Client: The target is a bacterial NYN domain-containing protein: MRDKETIAVFIDADNAPAQKIDKVLSELARYGVVNIRKAYGNWKNQNLKPWEDVLHEFAIQPIQQFDLTKGKNATDMALVIDVMDVLYTKDIDVICLVSSDCDFTPLVTRTLADGKFVIGFGERKAPLAFVNSWREKSTFSFC

The starting binder is: NIIEELERNIESLIAAIKDDPEAKKKAEEKLEELKANRGEGSIEALQELMVDVVQYIPADSFVMFVLTKNSLSIRLV

Predicted starting complex, target first:
């Protein structure tokens, strides 16, 4: 008998509200134990300053991205690589993604194909784009 | 039970609709119809209603979705 699901949380700090993370974690506690907590970003950016207390308070591991030219996908790539590594090297039941960026739809689809649960948090637009694709299967959506 | 959970989530989403009274009323009526006619296919119908309703909540709403291969749940956070 499985006692509780094990959860890994991956936060795209550039597209996630720091002030909502306490609610994210309290919602996740209903589903299981959060064993991995990582947030990705260039922490030298002043736009990420609200994360300073949140990372400490909630024991979230900051993953630094030193992208001087900051490609669109540099932070996304590091996050995706870590999710895939966790899927194959750790005993994790649930992948949680915190981002309002709909670019993670292929990662969600791939994780579900492995029989894992996905929990997502974001503003309506990003979750809605993935939900509509799931509902309509192959229908293209224009965000 | 999952049917009751889906119904509660839809109620919360409908309550969040602010700018479309007709969409809100239609969603309320559809939910009551599904509650009165629970049976085979209820989960799929509730999931479809949930997806329809989420389009009408405010755009900056912070949403949680829970997905498996065969199921979907959406709620406001």
């Amino acid at each position: 008998m499985r006692d509780k699901e094990t959860i890994a949380v991956f936060i795209d700090a550039d597209n996630a509200p720091a002030q909502k993370i306490d609610k994210v974690l309290s919602e996740l506690a209903r589903y299981g134990v959060v064993n991995i907590r990582k947030a990705y970003g260039n922490w030298k950016n002043q736009n990420l300053k609200p994360w300073e207390d949140v990372l400490h308070e909630f024991a979230i591991q900051p993953i630094q991205q030193f992208d001087l030219t900051k490609g669109k996908n540099a932070t996304d790539m590091a996050l995706v690589i870590d999710v895939m590594d966790v899927l194959y090297t750790k005993d994790i039941d649930v992948i949680c993604l915190v981002s309002s960026d709909c670019d993670f739809t292929p990662l969600v689809t791939r994780t579900l194909a492995d029989g894992k649960f996905v929990i997502g948090f974001g503003e309506r637009k990003a979750p809605l784009a993935f939900v509509n694709s799931w509902r309509e299967k192959s229908t293209f959506s224009f965000c | 039970n999952i049917i009751e959970e889906l119904e509660r989530n839809i109620e919360s989403l409908i309550a969040a609709i602010k700018d479309d009274p007709e969409a809100k009323k239609k969603a309320e009526e559809k939910l009551e119809e599904l509650k009165a006619n629970r049976g085979e296919g209820s989960i799929e119908a509730l999931q479809e209603l949930m997806v329809d309703v989420v389009q009408y909540i405010p755009a900056d709403s912070f949403v949680m979705f829970v997905l498996t291969k065969n199921s979907l749940s959406i709620r406001l956070v």

Consultant: All structures and binding outcomes here are computed, not measured.

Client: What is your verdict on swapping the binder's aspartate 52 to alanine, valine 54 to phenylalanine, methionine 64 to glutamine and leucine 67 to methionine: help, hindrance or neither?

Consultant: Neither, in the prediction. Ala52 gives up a salt bridge to target Arg135, and Gln64 loses target Glu27 and Tyr31. Phe54 packs better and Met67 reaches target Val108, Phe130 and Trp134, so gains may offset losses. The starting binder remains the reference.

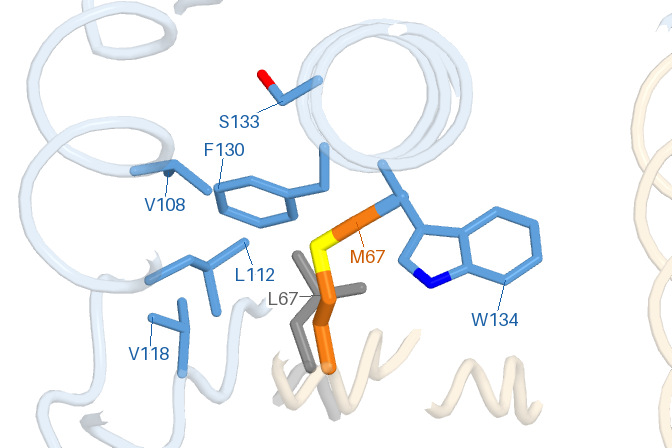
Leucine 67 to methionine near target Val108, Leu112, Phe130 and Trp134, with the old side chain gray, the new orange and the target blue. Dashes in these pictures mark polar contacts in a single prediction; the text follows the consensus of the predictions, so the two can differ.

Client: Classify binding after proline 58 to leucine, valine 66 to isoleucine and lysine 69 to arginine: increased, decreased or unchanged?

Consultant: Decreased, as modelled. Ile66 keeps target Tyr31 and Ile119, and both loop positions still only graze the target. The contacts don't explain the drop.

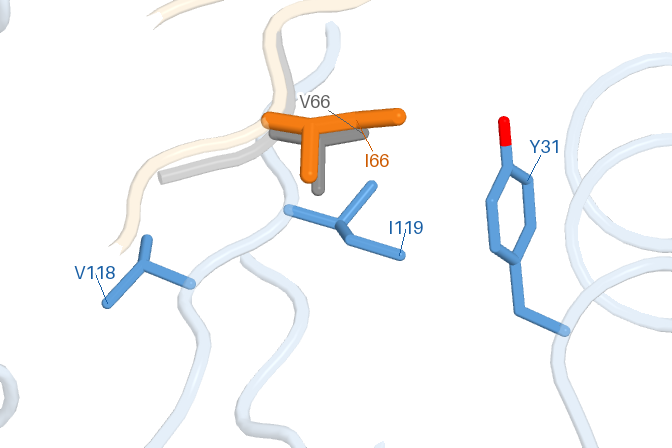
Valine 66 to isoleucine beside target Tyr31 and Ile119.

Client: Do glutamate 48 to arginine, aspartate 60 to glutamate and phenylalanine 65 to leucine hurt binding?

Consultant: No, predicted binding is essentially unchanged, and the reference stays. Arg48 brings a like charge near target Arg135, while Leu65 keeps its backbone hydrogen bond and trades packing on target Gly120 for Val131.

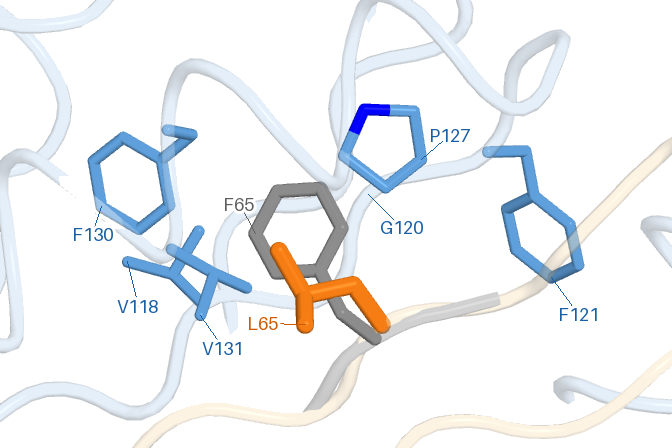
Phenylalanine 65 to leucine near target Gly120, Pro127, Phe130 and Val131.

Client: Should phenylalanine 65 to valine, threonine 68 to serine and lysine 69 to arginine bind worse than the reference?

Consultant: No, the variant is predicted to bind better and becomes the reference. Val65, a branched residue suited to strands, keeps target Gly120 and Pro127 and exchanges Phe130 for Val131. Ser68 adds a backbone hydrogen bond to target Trp134, while Arg69 only brushes the surface. No single swap can take the credit.

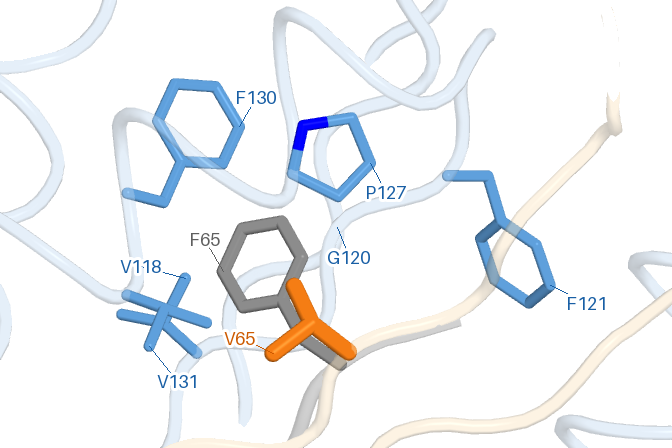
Phenylalanine 65 to valine near target Gly120, Pro127, Phe130 and Val131.

Client: Might valine 66 to leucine, leucine 67 to proline and arginine 75 to glutamine bind more poorly?

Consultant: Yes, far poorer binding is expected. Proline has no amide hydrogen, and position 67 loses its backbone bond to target Val118 along with packing on Leu112 and Phe130, probably disrupting the strand pairing. Leu66 keeps its partners, but Gln75 reduces a salt bridge with target Glu27 to a hydrogen bond.

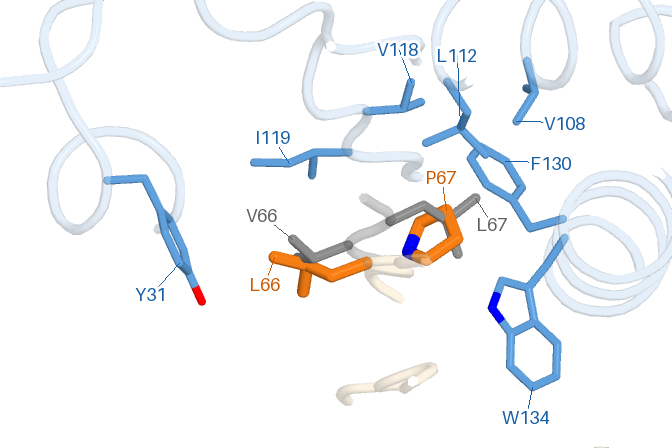
Leucine 67 to proline and valine 66 to leucine near target Tyr31, Leu112, Val118 and Ile119.

Client: Your verdict on glutamine 47 to glutamate, isoleucine 57 to leucine and leucine 67 to methionine?

Consultant: A predicted help, and all are carried forward. The longer, flexible Met67 adds target Val108 to its hydrophobic partners. Glu47 settles against target Trp134, and the binder's Glu48 gains a salt bridge to target Arg135. Leu57 loses packing on target Arg124 but keeps its backbone bond.

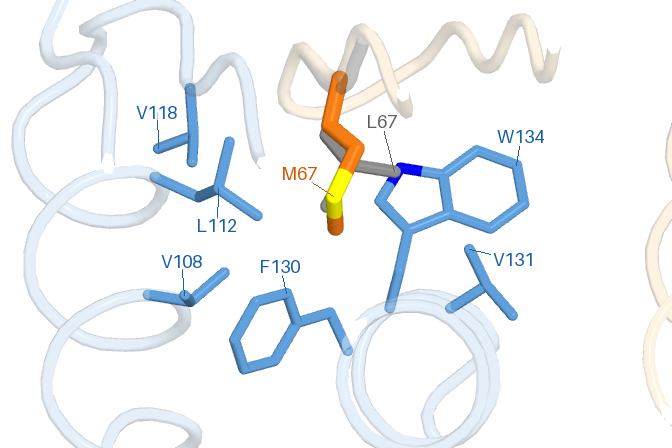
Leucine 67 to methionine among target Val108, Leu112, Phe130 and Trp134.

Client: How would you classify alanine 59 to lysine, methionine 67 to isoleucine, leucine 72 to methionine and arginine 75 to tryptophan?

Consultant: Predicted binding decreases. Lys59 loses a backbone bond to target Arg124, the shorter Ile67 misses target Val108, and Trp75 forfeits the salt bridge to target Glu27. Any could contribute. Met72 keeps the same partners.

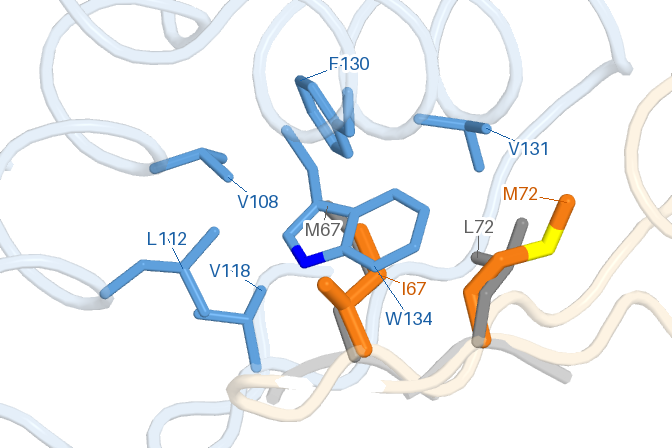
Methionine 67 to isoleucine and leucine 72 to methionine near target Val108, Val131 and Trp134.

Client: Do leucine 57 to phenylalanine, aspartate 60 to glutamate and phenylalanine 62 to lysine hurt?

Consultant: Yes, they hurt predicted binding. Contacts at 57 and 60 hold steady, but Lys62 loses target Val24 and Gly122. A charged chain probably suits this largely nonpolar patch, beside target Lys20, less than a ring does.

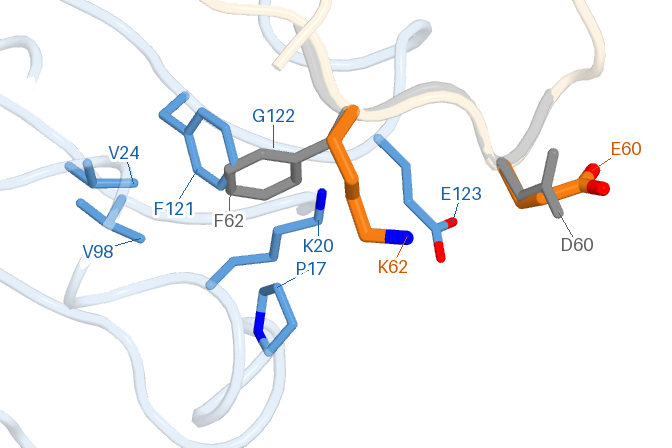
Phenylalanine 62 to lysine and aspartate 60 to glutamate near target Lys20, Val24, Phe121 and Glu123.

Client: Would valine 66 to isoleucine, asparagine 70 to arginine and serine 71 to lysine fall below the reference?

Consultant: Yes, weaker binding is predicted. Ile66 packs as valine does, but Arg70 and Lys71 make no lasting contact. Losing Ser71's backbone bond to target Trp134 may matter.

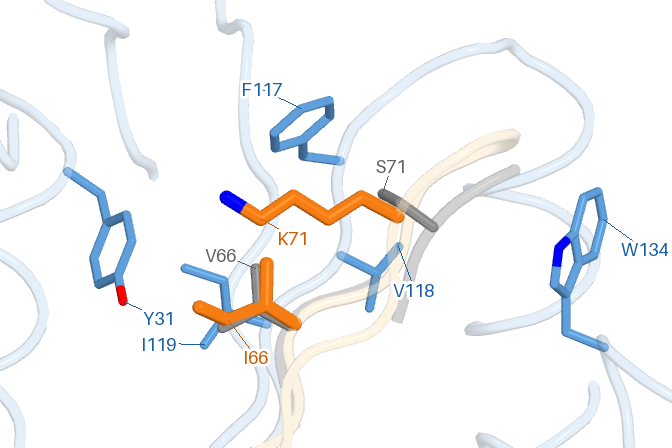
Valine 66 to isoleucine and serine 71 to lysine near target Tyr31, Ile119 and Trp134.

Client: Might glutamine 55 to leucine, leucine 57 to valine and arginine 69 to glutamate weaken binding?

Consultant: No, similar binding is expected, so the reference stands. Positions 55 and 57 keep their bonds to target Arg124, which use the binder's backbone. Glu69 loses arginine's hydrogen bond to target Ala113, apparently at little cost.

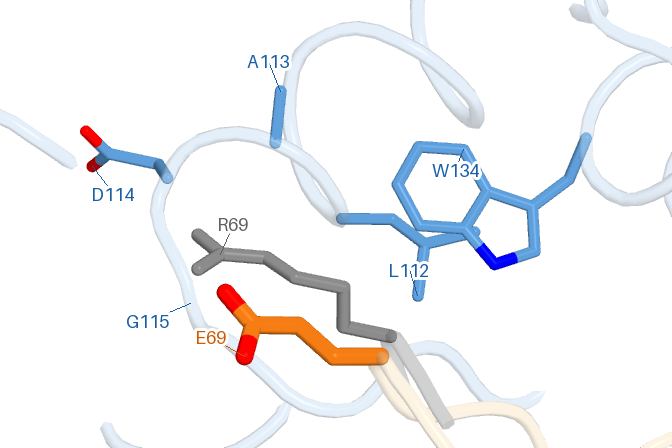
Arginine 69 to glutamate near target Leu112, Ala113 and Gly115.

Client: Help or hindrance: leucine 57 to isoleucine, valine 65 to phenylalanine and methionine 67 to leucine?

Consultant: A predicted hindrance. These restore starting residues. Ile57 regains packing on target Arg124, but Phe65 trades target Val131 for Phe130, and Leu67 loses target Val108 and Phe130. Valine and methionine may fill this hydrophobic surface better together.

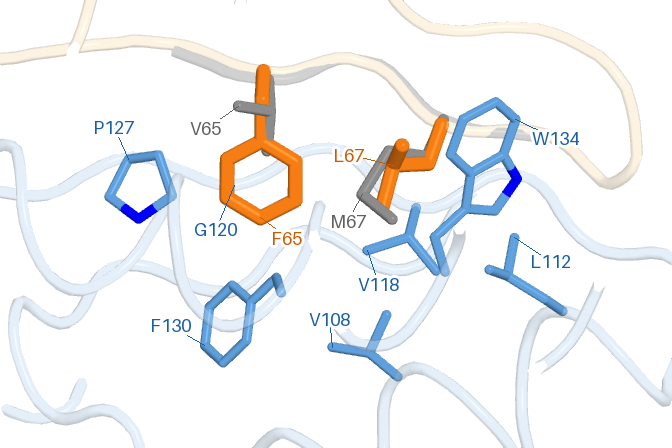
Methionine 67 to leucine and valine 65 to phenylalanine near target Val108, Pro127 and Phe130.

Client: Classify methionine 67 to arginine, serine 68 to tyrosine and leucine 72 to valine.

Consultant: Computed binding decreases. Arg67 puts a charge in a hydrophobic site and loses target Val108 and Phe130. Tyr68 gains target Lys116 but drops the bond to Trp134, and the smaller Val72 misses target Val131.

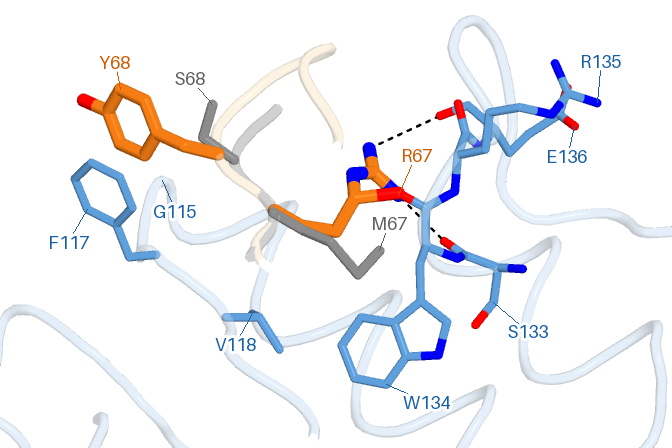
Methionine 67 to arginine and serine 68 to tyrosine near target Phe117, Val118 and Trp134.

Client: Do proline 58 to aspartate, valine 63 to serine and valine 65 to methionine hurt?

Consultant: Yes, predicted binding falls sharply. Ser63 loses packing on target Pro127, and Met65 spreads wider but leaves target Val131. Asp58, like proline, hardly meets the target. Backbone pairing persists, though removing both valines and the rigid proline may loosen the strand and preceding loop.

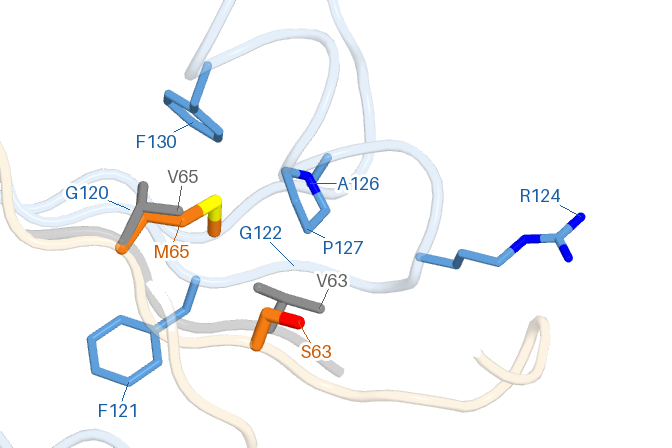
Valine 65 to methionine and valine 63 to serine near target Gly120, Gly122 and Pro127.

Client: Should leucine 57 to aspartate, asparagine 70 to tyrosine and valine 77 to alanine bind worse?

Consultant: Yes, far worse in the prediction. Asp57 loses the backbone bond to target Arg124 that every hydrophobic residue tried there keeps. Ala77 lets go of target Lys20 and Lys23, while Tyr70 only skims the surface.

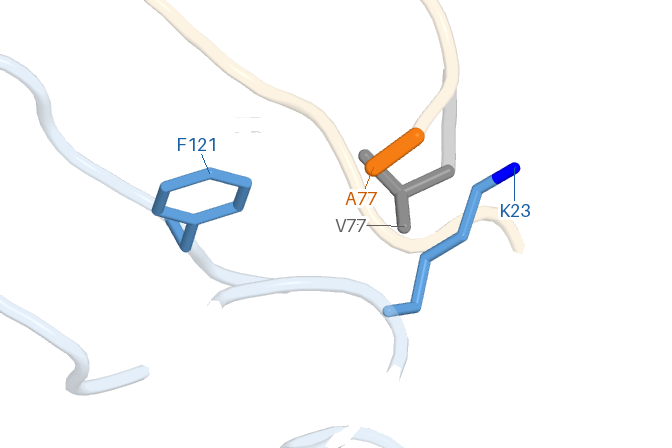
Valine 77 to alanine beside target Lys23 and Phe121.

Client: Might valine 54 to histidine, glutamine 55 to tyrosine and valine 63 to phenylalanine bind more poorly?

Consultant: Yes, much poorer binding is expected. The new rings gather around target Arg124 and Pro127, while 54 and 55 lose target Leu128. The binder's Glu48 and Val51 also lose target Arg135, so crowding may shift their helix.

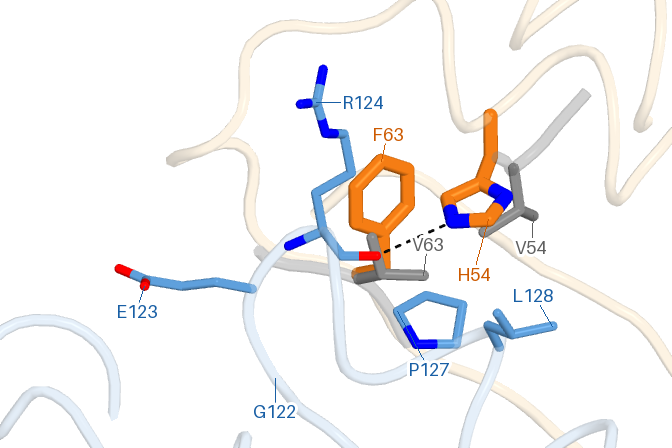
Valine 63 to phenylalanine and valine 54 to histidine near target Arg124, Pro127 and Leu128.

Client: Your verdict on glutamate 4 to aspartate, isoleucine 10 to serine, glutamate 32 to alanine and alanine 45 to arginine?

Consultant: A predicted help, making this the reference. These helix positions have no stable target contact before or after, and Glu48 even loses its salt bridge to target Arg135. The contacts don't explain the gain.

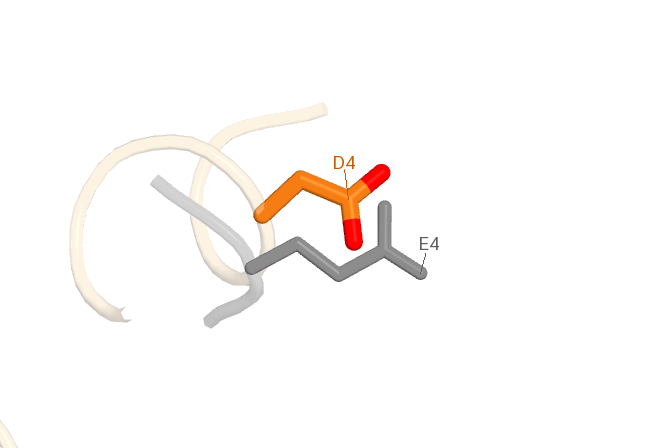
Glutamate 4 to aspartate, with no target residue close enough to be drawn.

Client: Which design is best overall?

Consultant: That one, which combines the swaps from steps 4, 6 and 16. It is predicted to bind far better than the start, with a confidently modelled interface: NIIDELERNSESLIAAIKDDPEAKKKAEEKLAELKANRGEGSIERLEELMVDVVQYLPADSFVMVVMSRNSLSIRLV

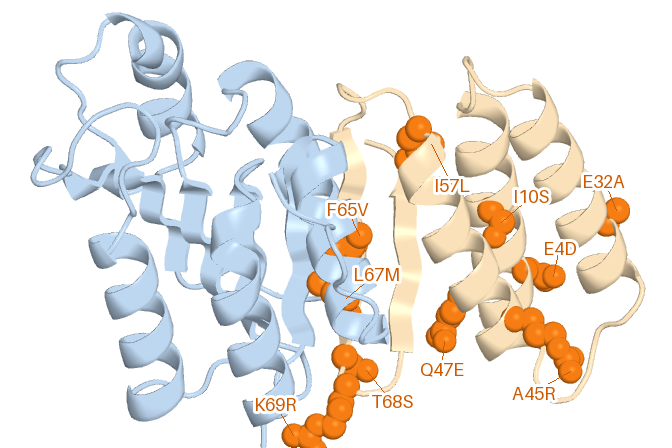
The final complex, target pale blue and binder pale orange, with side chains that differ from the start as orange spheres.

Client: What does this target want from a binder?

Consultant: The predictions favor a strand whose backbone, at binder positions 63, 65 and 67, pairs with target Gly122, Gly120 and Val118. Along it they favor aromatic Phe62, hydrophobic Met64, compact valines at 63, 65 and 66, flexible Met67 reaching target Val108, and small Ser68. Around it, they favor a hydrophobic residue at 57 within the loop gripping target Arg124, Val51 and Leu72 against target Val131, and Val77 against target Phe121. Asp52 and Arg75 complement target Arg135 and Glu27.

They disfavor proline at 67, charges at 57, 62 or 67, and rings at 54, 55 and 63 together. Since swaps always come in groups, each single-position preference remains an inference.